Client: A tryptophan sits right beside the active-site cysteines of my target, a thiol reductase thioredoxin from Burkholderiales. How does my nanobody meet that surface?

Target: MGSQAVPALPASQDRAWWVVCFCAQWCGVCREFRDAFDALAQQQPALRMAWVDVEDDEDIVGDLDVETFPTILVAGEGRVRFFGPVLPQMAVLARMVAVLQAGKDEGEADAAAQALFQRVLGSR

Starting nanobody: QLQLVESGGGLVQAGGSLRLSCTASGSTYIMGWFRQGPGKEREFVAVIGVESGSTYYVDSVKGRFTISRDNAKNTLYLQMNSLKSEDTAVYYCAASETENLRMLYWGKGTRVTVSS

Here is the predicted structure of the unmutated complex.
């Protein structure tokens, strides 16, 4: 039997844009924000979307504390560009993504958020 | 740095009402309320767009809570009616500035306790 190997996730070579939502079942906004999330995905089919339940998907979240719901991760061209809580309006989410897509490749990715994104990609 | 100062928390009996206020020190694009109940993570409650006036509420407070804003005073309100024990939490004001929507600023919170 071979040893367990974890290959490099394709995210470092993936030039797509991702929006990941972190939420919990008990949080009432999650169901309604899910609809906005699905609508955005339909408007922008090239945008990759993921939904992470912090209680059901503990292996993805790991030791990282997501203390506020909803919390969003936006990544583009293999780099996390935003990770933090949001006020869940569809128009604000769409505008935030557009601003991040238009921005220059500046600043450093947070290592913990980058590792989290890699785990999300590995779960797909 | 945008400063947010909440007030209006307190002890209230179930079925009662309470009004929270949050004054912002500078321009805001979007403002809202989160709350953190005992033993839980902080969760969204309500949001208002500053220019648009558009509102959105978590389902559990619809029809009972009203978010509003006095633009002249740069003050956000949350009118909470028909309060339930489940509404017991520290309530936090949150806002983003017009020029930086990615930065969400927070107040220190105001405690609301609903007794049965």
């Amino acid at each position: 039997m071979g040893s367990q190997a974890v290959p490099a996730l394709p995210a470092s070579q993936d030039r797509a844009w991702w929006v990941v939502c972190f939420c919990a079942q008990w949080c009432g906004v999650c169901r309604e924000f899910r609809d906005a999330f699905d609508a955005l995905a339909q408007q922008q089919p090239a945008l990759r979307m993921a939904w992470v339940d912090v209680e059901d998907d503990e292996d993805i979240v790991g030791d990282l504390d997501v203390e506020t719901f909803p919390t969003i991760l936006v990544a583009g061209e293999g780099r996390v560009r935003f990770f933090g809580p949001v006020l869940p309006q569809m128009a604000v989410l769409a505008r935030m993504v557009a601003v991040l897509q238009a921005g220059k490749d500046e600043g450093e990715a947070d290592a913990a958020a980058q590792a989290l994104f890699q785990r999300v990609l590995g779960s797909r | 740095q945008l400063q947010l100062v909440e007030s209006g928390g307190g002890l209230v009996q179930a079925g009662g009402s309470l009004r929270l206020s949050c004054t912002a020190s500078g321009s805001t694009y979007i403002m809202g309320w989160f709350r953190q109940g005992p033993g839980k993570e902080r969760e969204f409650v309500a949001v208002i767009g500053v220019e648009s006036g558009s509102t959105y509420y978590v389902d559990s407070v619809k029809g009972r809570f009203t978010i509003s804003r006095d633009n002249a005073k740069n003050t956000l309100y949350l009118q909470m009616n028909s309060l339930k024990s489940e509404d017991t939490a520290v309530y936090y004001c949150a806002a983003s500035e017009t020029e930086n929507l990615r930065m969400l600023y927070w107040g220190k919170g105001t405690r609301v306790t609903v007794s049965s």

Consultant: Every structure and effect on binding here comes from a computer prediction, and none is measured. Numbering runs sequentially along each chain, with no antibody scheme. Your tryptophan, Trp26, lies against binder Lys40, Glu41 and Glu43. Binder Arg42 and Phe44 hydrogen-bond backbone to backbone with the target loop carrying Glu67 and Phe69, while nonpolar binder side chains gather around target Leu87.

Client: What does L104K do?

Consultant: Binder Leu104, in CDR3, rests on target Pro85, Val86 and Leu87. Predicted binding is greatly reduced, so the start remains the parent sequence. The mutant has no reliable pose, perhaps because a charge is costly on that nonpolar patch.

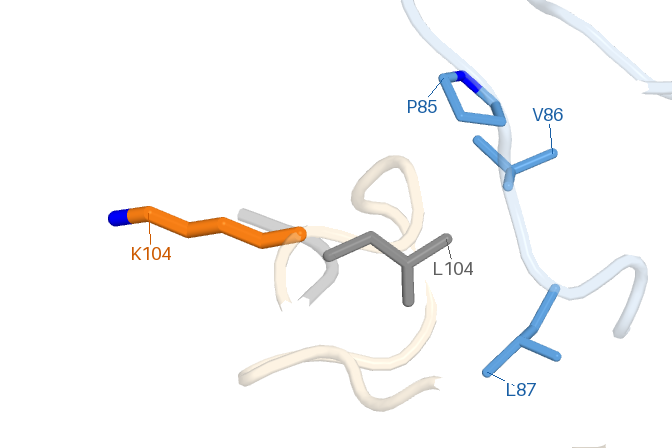
L104K overlaid on the parent pose near target Pro85, Val86 and Leu87, with the old side chain gray, the new one orange and target residues blue. Only one of the repeated predictions is pictured each time, with dashes for its possible hydrogen bonds; only those that persist from model to model count as bonds in the text.

Client: And Y29G?

Consultant: Binder Tyr29, in CDR1, grazes target Val92 and Arg95. The edit reduces predicted binding and is dropped. No dependable pose emerges; glycine may loosen the loop or remove support the ring provides.

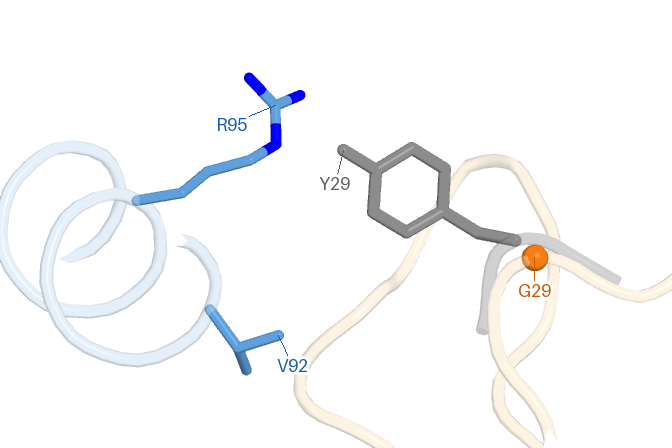
Y29G beside target Val92 and Arg95.

Client: How about S54L?

Consultant: Binder Ser54, in CDR2, only just reaches target Gln89. Predicted binding is essentially unchanged, so serine stays. Leucine makes the same faint contact, suggesting a peripheral position.

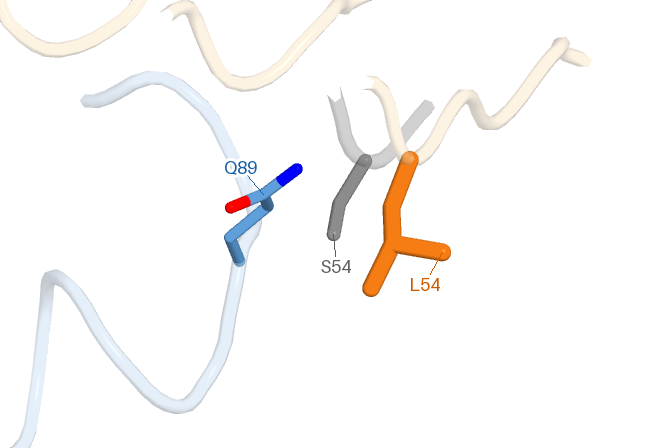
S54L near target Gln89.

Client: What happens with V47S?

Consultant: Binder Val47, in the framework, lies against target Leu87 and Gln89. Predicted binding is improved, and this mutant becomes the parent sequence. Serine hydrogen-bonds to Gln89, whose amide probably prefers a hydroxyl neighbor. That seems to outweigh losing a hydrogen bond from binder Tyr56 to target Glu32 and the contact of binder Arg102 with target Leu100.

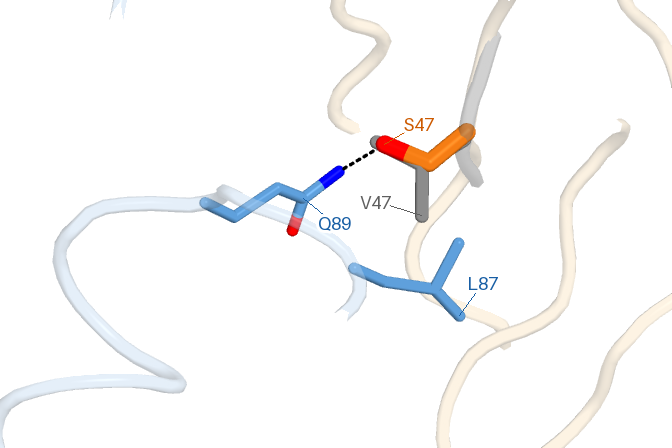
V47S with target Leu87 and Gln89.

Client: And Y56R?

Consultant: Binder Tyr56 now bonds to the backbone of target Glu32 and leans on Pro88. With predicted binding about level, tyrosine is kept. Arginine hydrogen-bonds to both residues' backbones and touches target Gln89, apparently an even exchange.

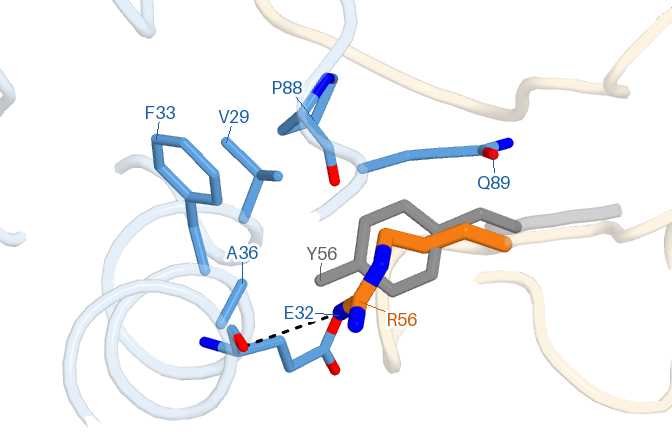
Y56R among target residues including Glu32, Pro88 and Gln89.

Client: What about S96A?

Consultant: Binder Ser96, at the base of CDR3, has no lasting target contact. The edit improves predicted binding and joins V47S in the parent sequence. Alanine has no lasting contact either, so contacts don't explain the gain; an effect on loop shape is possible.

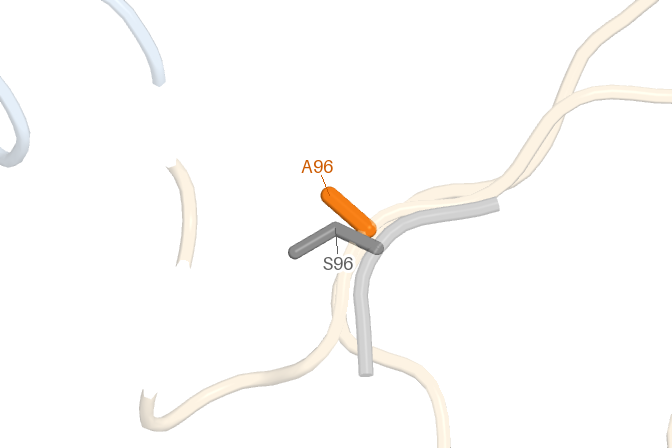
S96A, with no target residue close enough to draw.

Client: How does G49E fare?

Consultant: Binder Gly49 brushes target Gln89. Predicted binding is about the same, and glycine stays. Glutamate hydrogen-bonds to Gln89, but binder Tyr56 loses its bond to the target's Glu32 backbone, which may cancel the benefit.

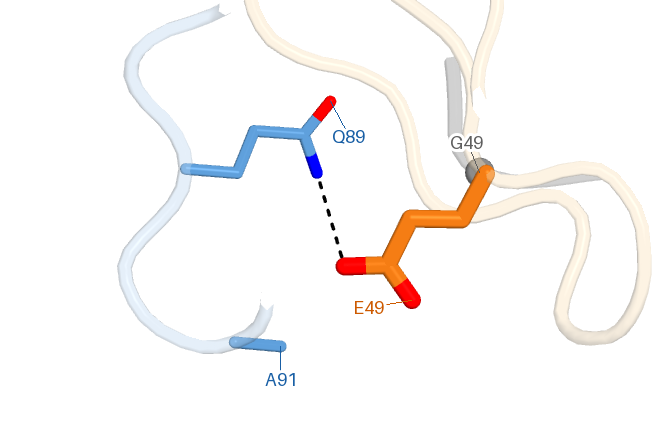
G49E near target Gln89 and Ala91.

Client: And L101Q?

Consultant: Binder Leu101, in CDR3, sits against Arg95 on a target helix. Predicted binding is sharply reduced, so leucine remains. The nanobody adopts a different pose, with glutamine skimming target Trp26, Glu67 and Phe69. A polar amide probably cannot replace leucine's nonpolar hold on the helix.

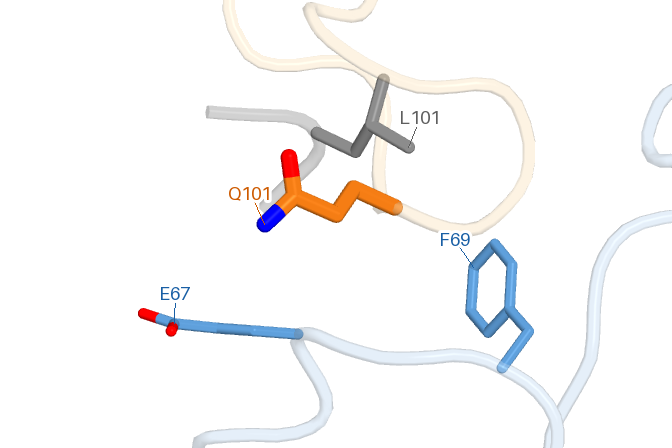
L101Q near target Glu67 and Phe69, with the old binder overlaid on the new pose.

Client: What does I30N do?

Consultant: Binder Ile30 contacts target Leu87, Gln89 and Val92. This mutant has reduced predicted binding and is set aside. Asparagine retains only Leu87, and binder Tyr56 loses its bonds to the target backbone at Glu32 and Phe33. Isoleucine likely covers this largely nonpolar patch better.

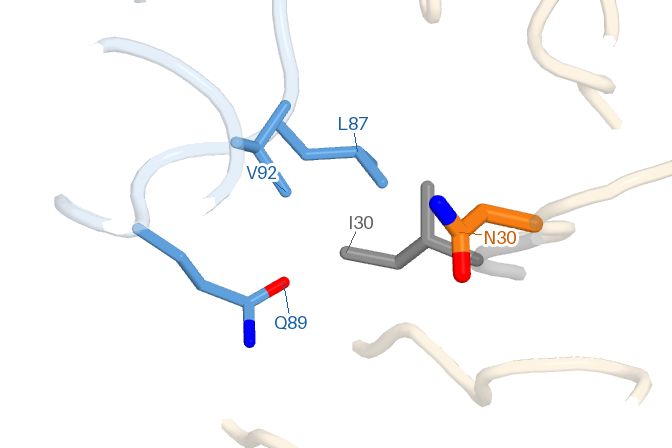
I30N facing target Leu87, Gln89 and Val92.

Client: How about G32N?

Consultant: Binder Gly32 lightly touches target Leu87. Predicted binding is greatly reduced, and glycine stays. The mutant cannot be placed with confidence, possibly because there is no room for a side chain.

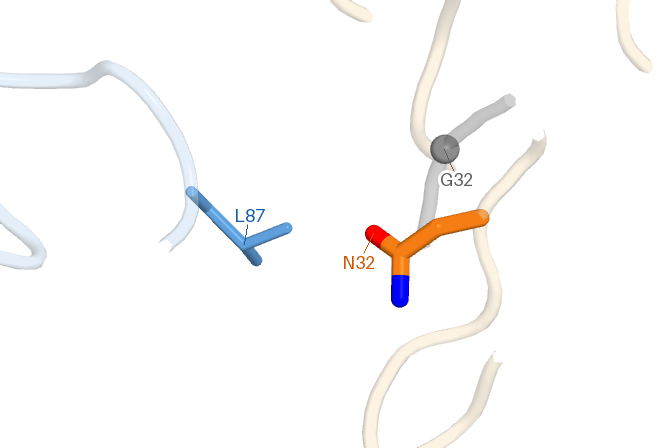
G32N beside target Leu87.

Client: And I48L?

Consultant: Binder Ile48 has marginal contact with target Gln89. The edit leaves predicted binding practically unchanged and is not kept. Leucine's contact is equally marginal, so the two seem interchangeable here.

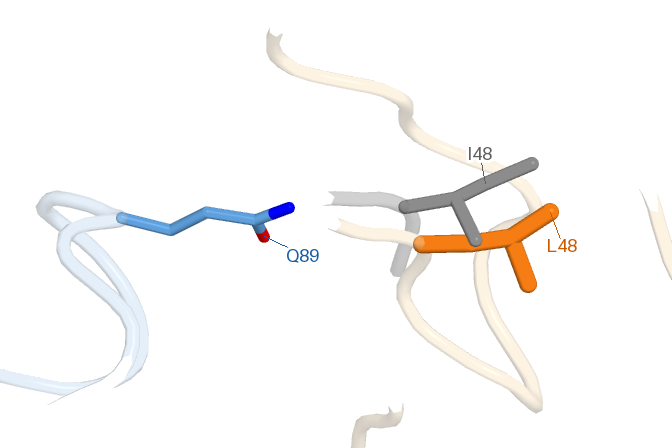
I48L near target Gln89.

Client: What happens with L101T?

Consultant: This again replaces the binder leucine lying against target Arg95. Predicted binding is much reduced, and the parent sequence stands. There is no trustworthy pose. Together with glutamine, threonine suggests that this position needs nonpolar bulk.

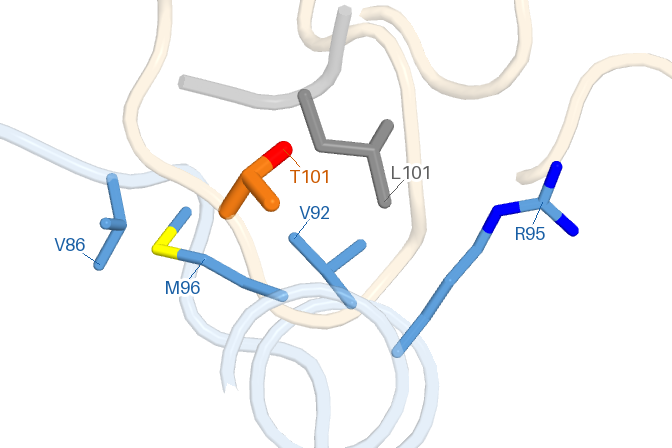
L101T overlaid on the parent pose by target Val86, Val92, Arg95 and Met96.

Client: And Y29H?

Consultant: In the current parent sequence, binder Tyr29 rests on target Arg95. Histidine reduces predicted binding and is not adopted. It hydrogen-bonds to Arg95, and binder Leu101 gains target Val92. However, binder Ile30 leaves target Gln89 and Val92, and binder Tyr56 loses its bond to target Glu32's backbone. As with glycine, removing tyrosine may unsettle the loop.

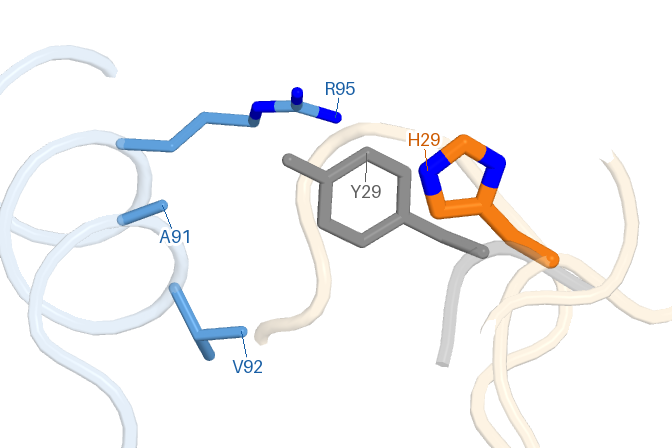
Y29H with target Ala91, Val92 and Arg95.

Client: What about G32F?

Consultant: Binder Gly32 is just within reach of target Leu87. Predicted binding is heavily reduced, so glycine is retained. No reliable pose results. Since an amide and an aromatic ring fare alike, space is a likelier constraint than polarity.

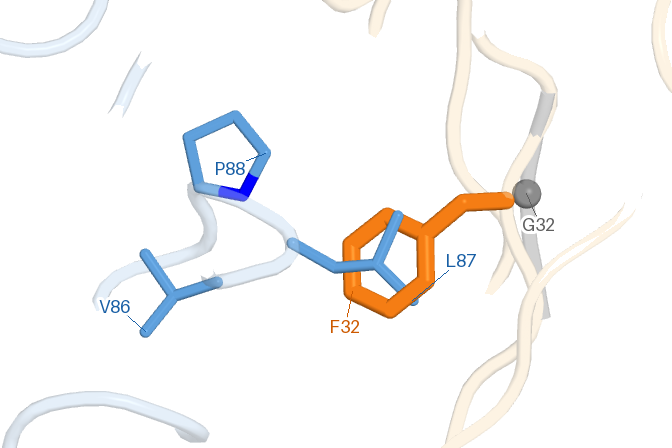
G32F overlaid on the parent pose by target Val86, Leu87 and Pro88.

Client: How does M31H fare?

Consultant: Binder Met31 grazes target Leu87. Predicted binding is reduced, and methionine stays. Histidine makes no persistent target contact. Binder Ser47 gains target Leu87 and binder Arg102 bonds to target Arg81's backbone, but binder Ile30 and Tyr56 lose target Gln89 and Phe33, respectively. Methionine may support the binding surface from within.

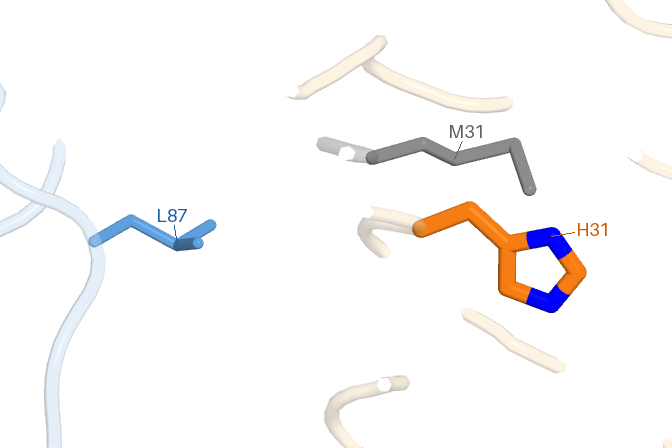
M31H near target Leu87.

Client: And L104K on the current parent sequence?

Consultant: Binder Leu104 still rests on target Pro85, Val86 and Leu87. Here predicted binding is improved, and the edit is carried forward. Lysine has no stable target contact, but binder Glu99 gains a salt bridge to target Arg95, while binder Leu101 and Ser47 reach target Val92 and Leu87, respectively. Binder Ile30 loses target Gln89 and Val92, and Ser47 its Gln89 hydrogen bond.

The same edit greatly reduces predicted binding in the starting sequence, so V47S, S96A or both may let CDR3 settle differently.

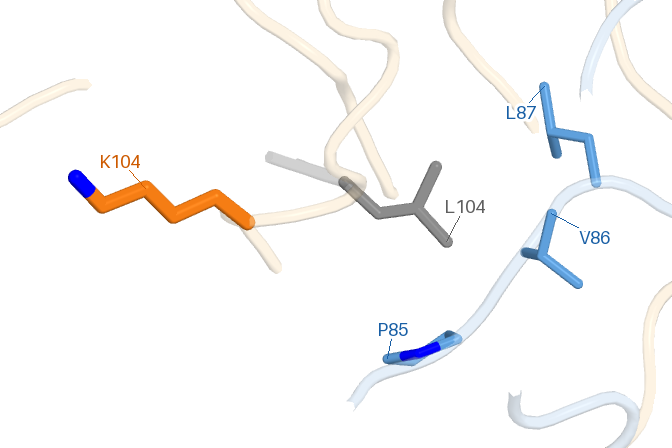
L104K beside target Pro85, Val86 and Leu87.

Client: What does M103F do?

Consultant: Binder Met103 leans on target Leu87. Predicted binding is roughly unchanged, so methionine remains. Phenylalanine keeps that contact, perhaps compensating as binder Phe34 and Ser47 lose theirs with Leu87 and binder Glu99 loses its salt bridge.

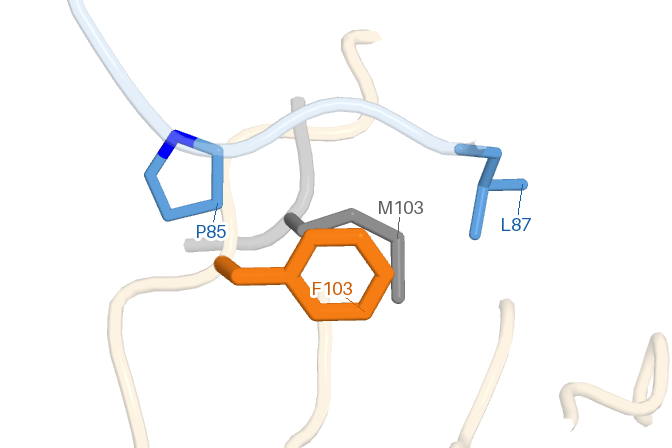
M103F with target Pro85 and Leu87.

Client: How about E99P?

Consultant: Binder Glu99 holds target Arg95 through a backbone hydrogen bond and the salt bridge. The edit reduces predicted binding and is dropped. Proline preserves the hydrogen bond and touches target Val99 and Asp105, while binder Met103 gains target Pro85 and Val86. That packing apparently cannot replace the charge pair, though proline may also constrain the loop.

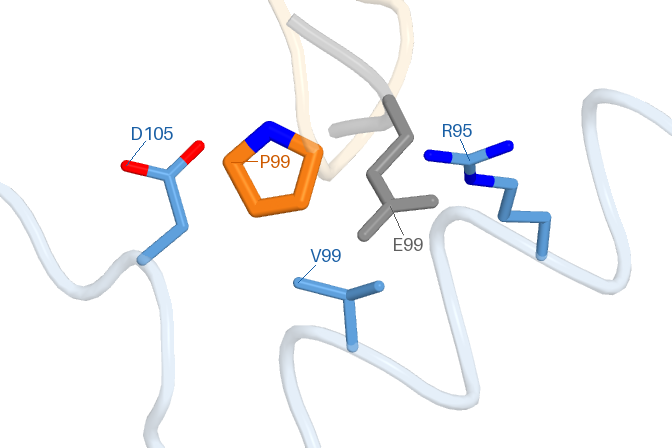
E99P near target Arg95, Val99 and Asp105.

Client: And L101F?

Consultant: Binder Leu101 now nestles against target Val92, Arg95 and Met96. Predicted binding holds steady, and leucine is kept. Phenylalanine meets the same residues, supporting the idea that nonpolar bulk is what glutamine and threonine lack.

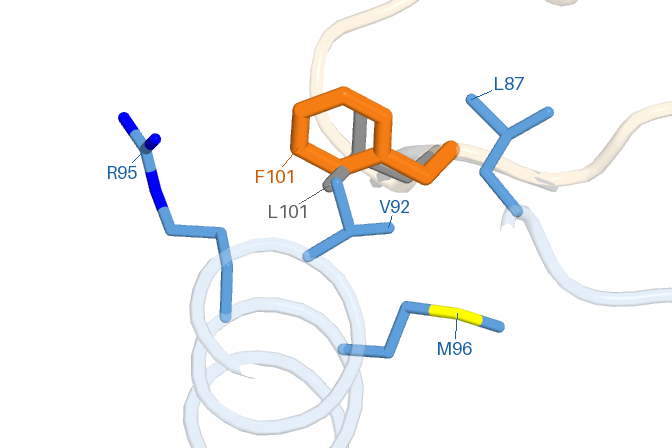
L101F among target Leu87, Val92, Arg95 and Met96.

Client: Which sequence is best overall?

Consultant: The mutant carrying V47S, S96A and L104K. Its predicted binding is greatly improved over the start, and its interface is modelled with confidence.

Its sequence: QLQLVESGGGLVQAGGSLRLSCTASGSTYIMGWFRQGPGKEREFVASIGVESGSTYYVDSVKGRFTISRDNAKNTLYLQMNSLKSEDTAVYYCAAAETENLRMKYWGKGTRVTVSS

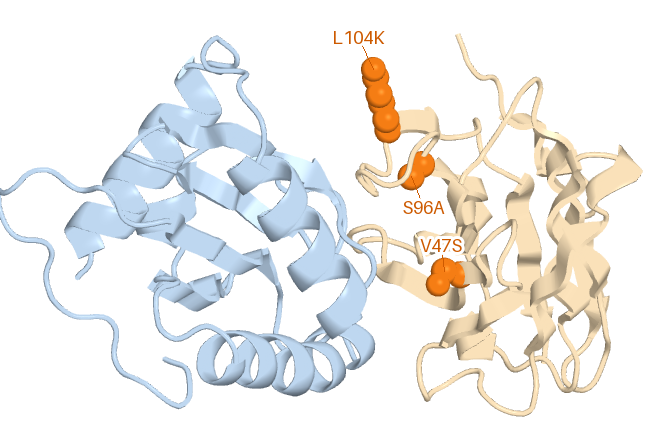
The whole final complex, with the target pale blue, the binder pale orange and side chains that differ from the start as orange spheres.

Client: So what does this target want from a binder?

Consultant: The predictions favor nonpolar cover for target Leu87, supplied by binder Ile30, Phe34, Phe44 and Met103. The best design also keeps the backbone pairing of binder Arg42 and Phe44, and binder Lys40 and Glu43 against target Trp26, though no edit tests these.

At the target helix, they favor leucine or phenylalanine at binder position 101 and glutamate at 99, opposite target Arg95. Elsewhere on the binder, they prefer small side chains, serine at 47 and alanine at 96, with lysine at 104 helping only in the sequence that has both. They argue against giving binder Gly32 a side chain, making positions 30 or 101 polar, or replacing Tyr29 or Met31.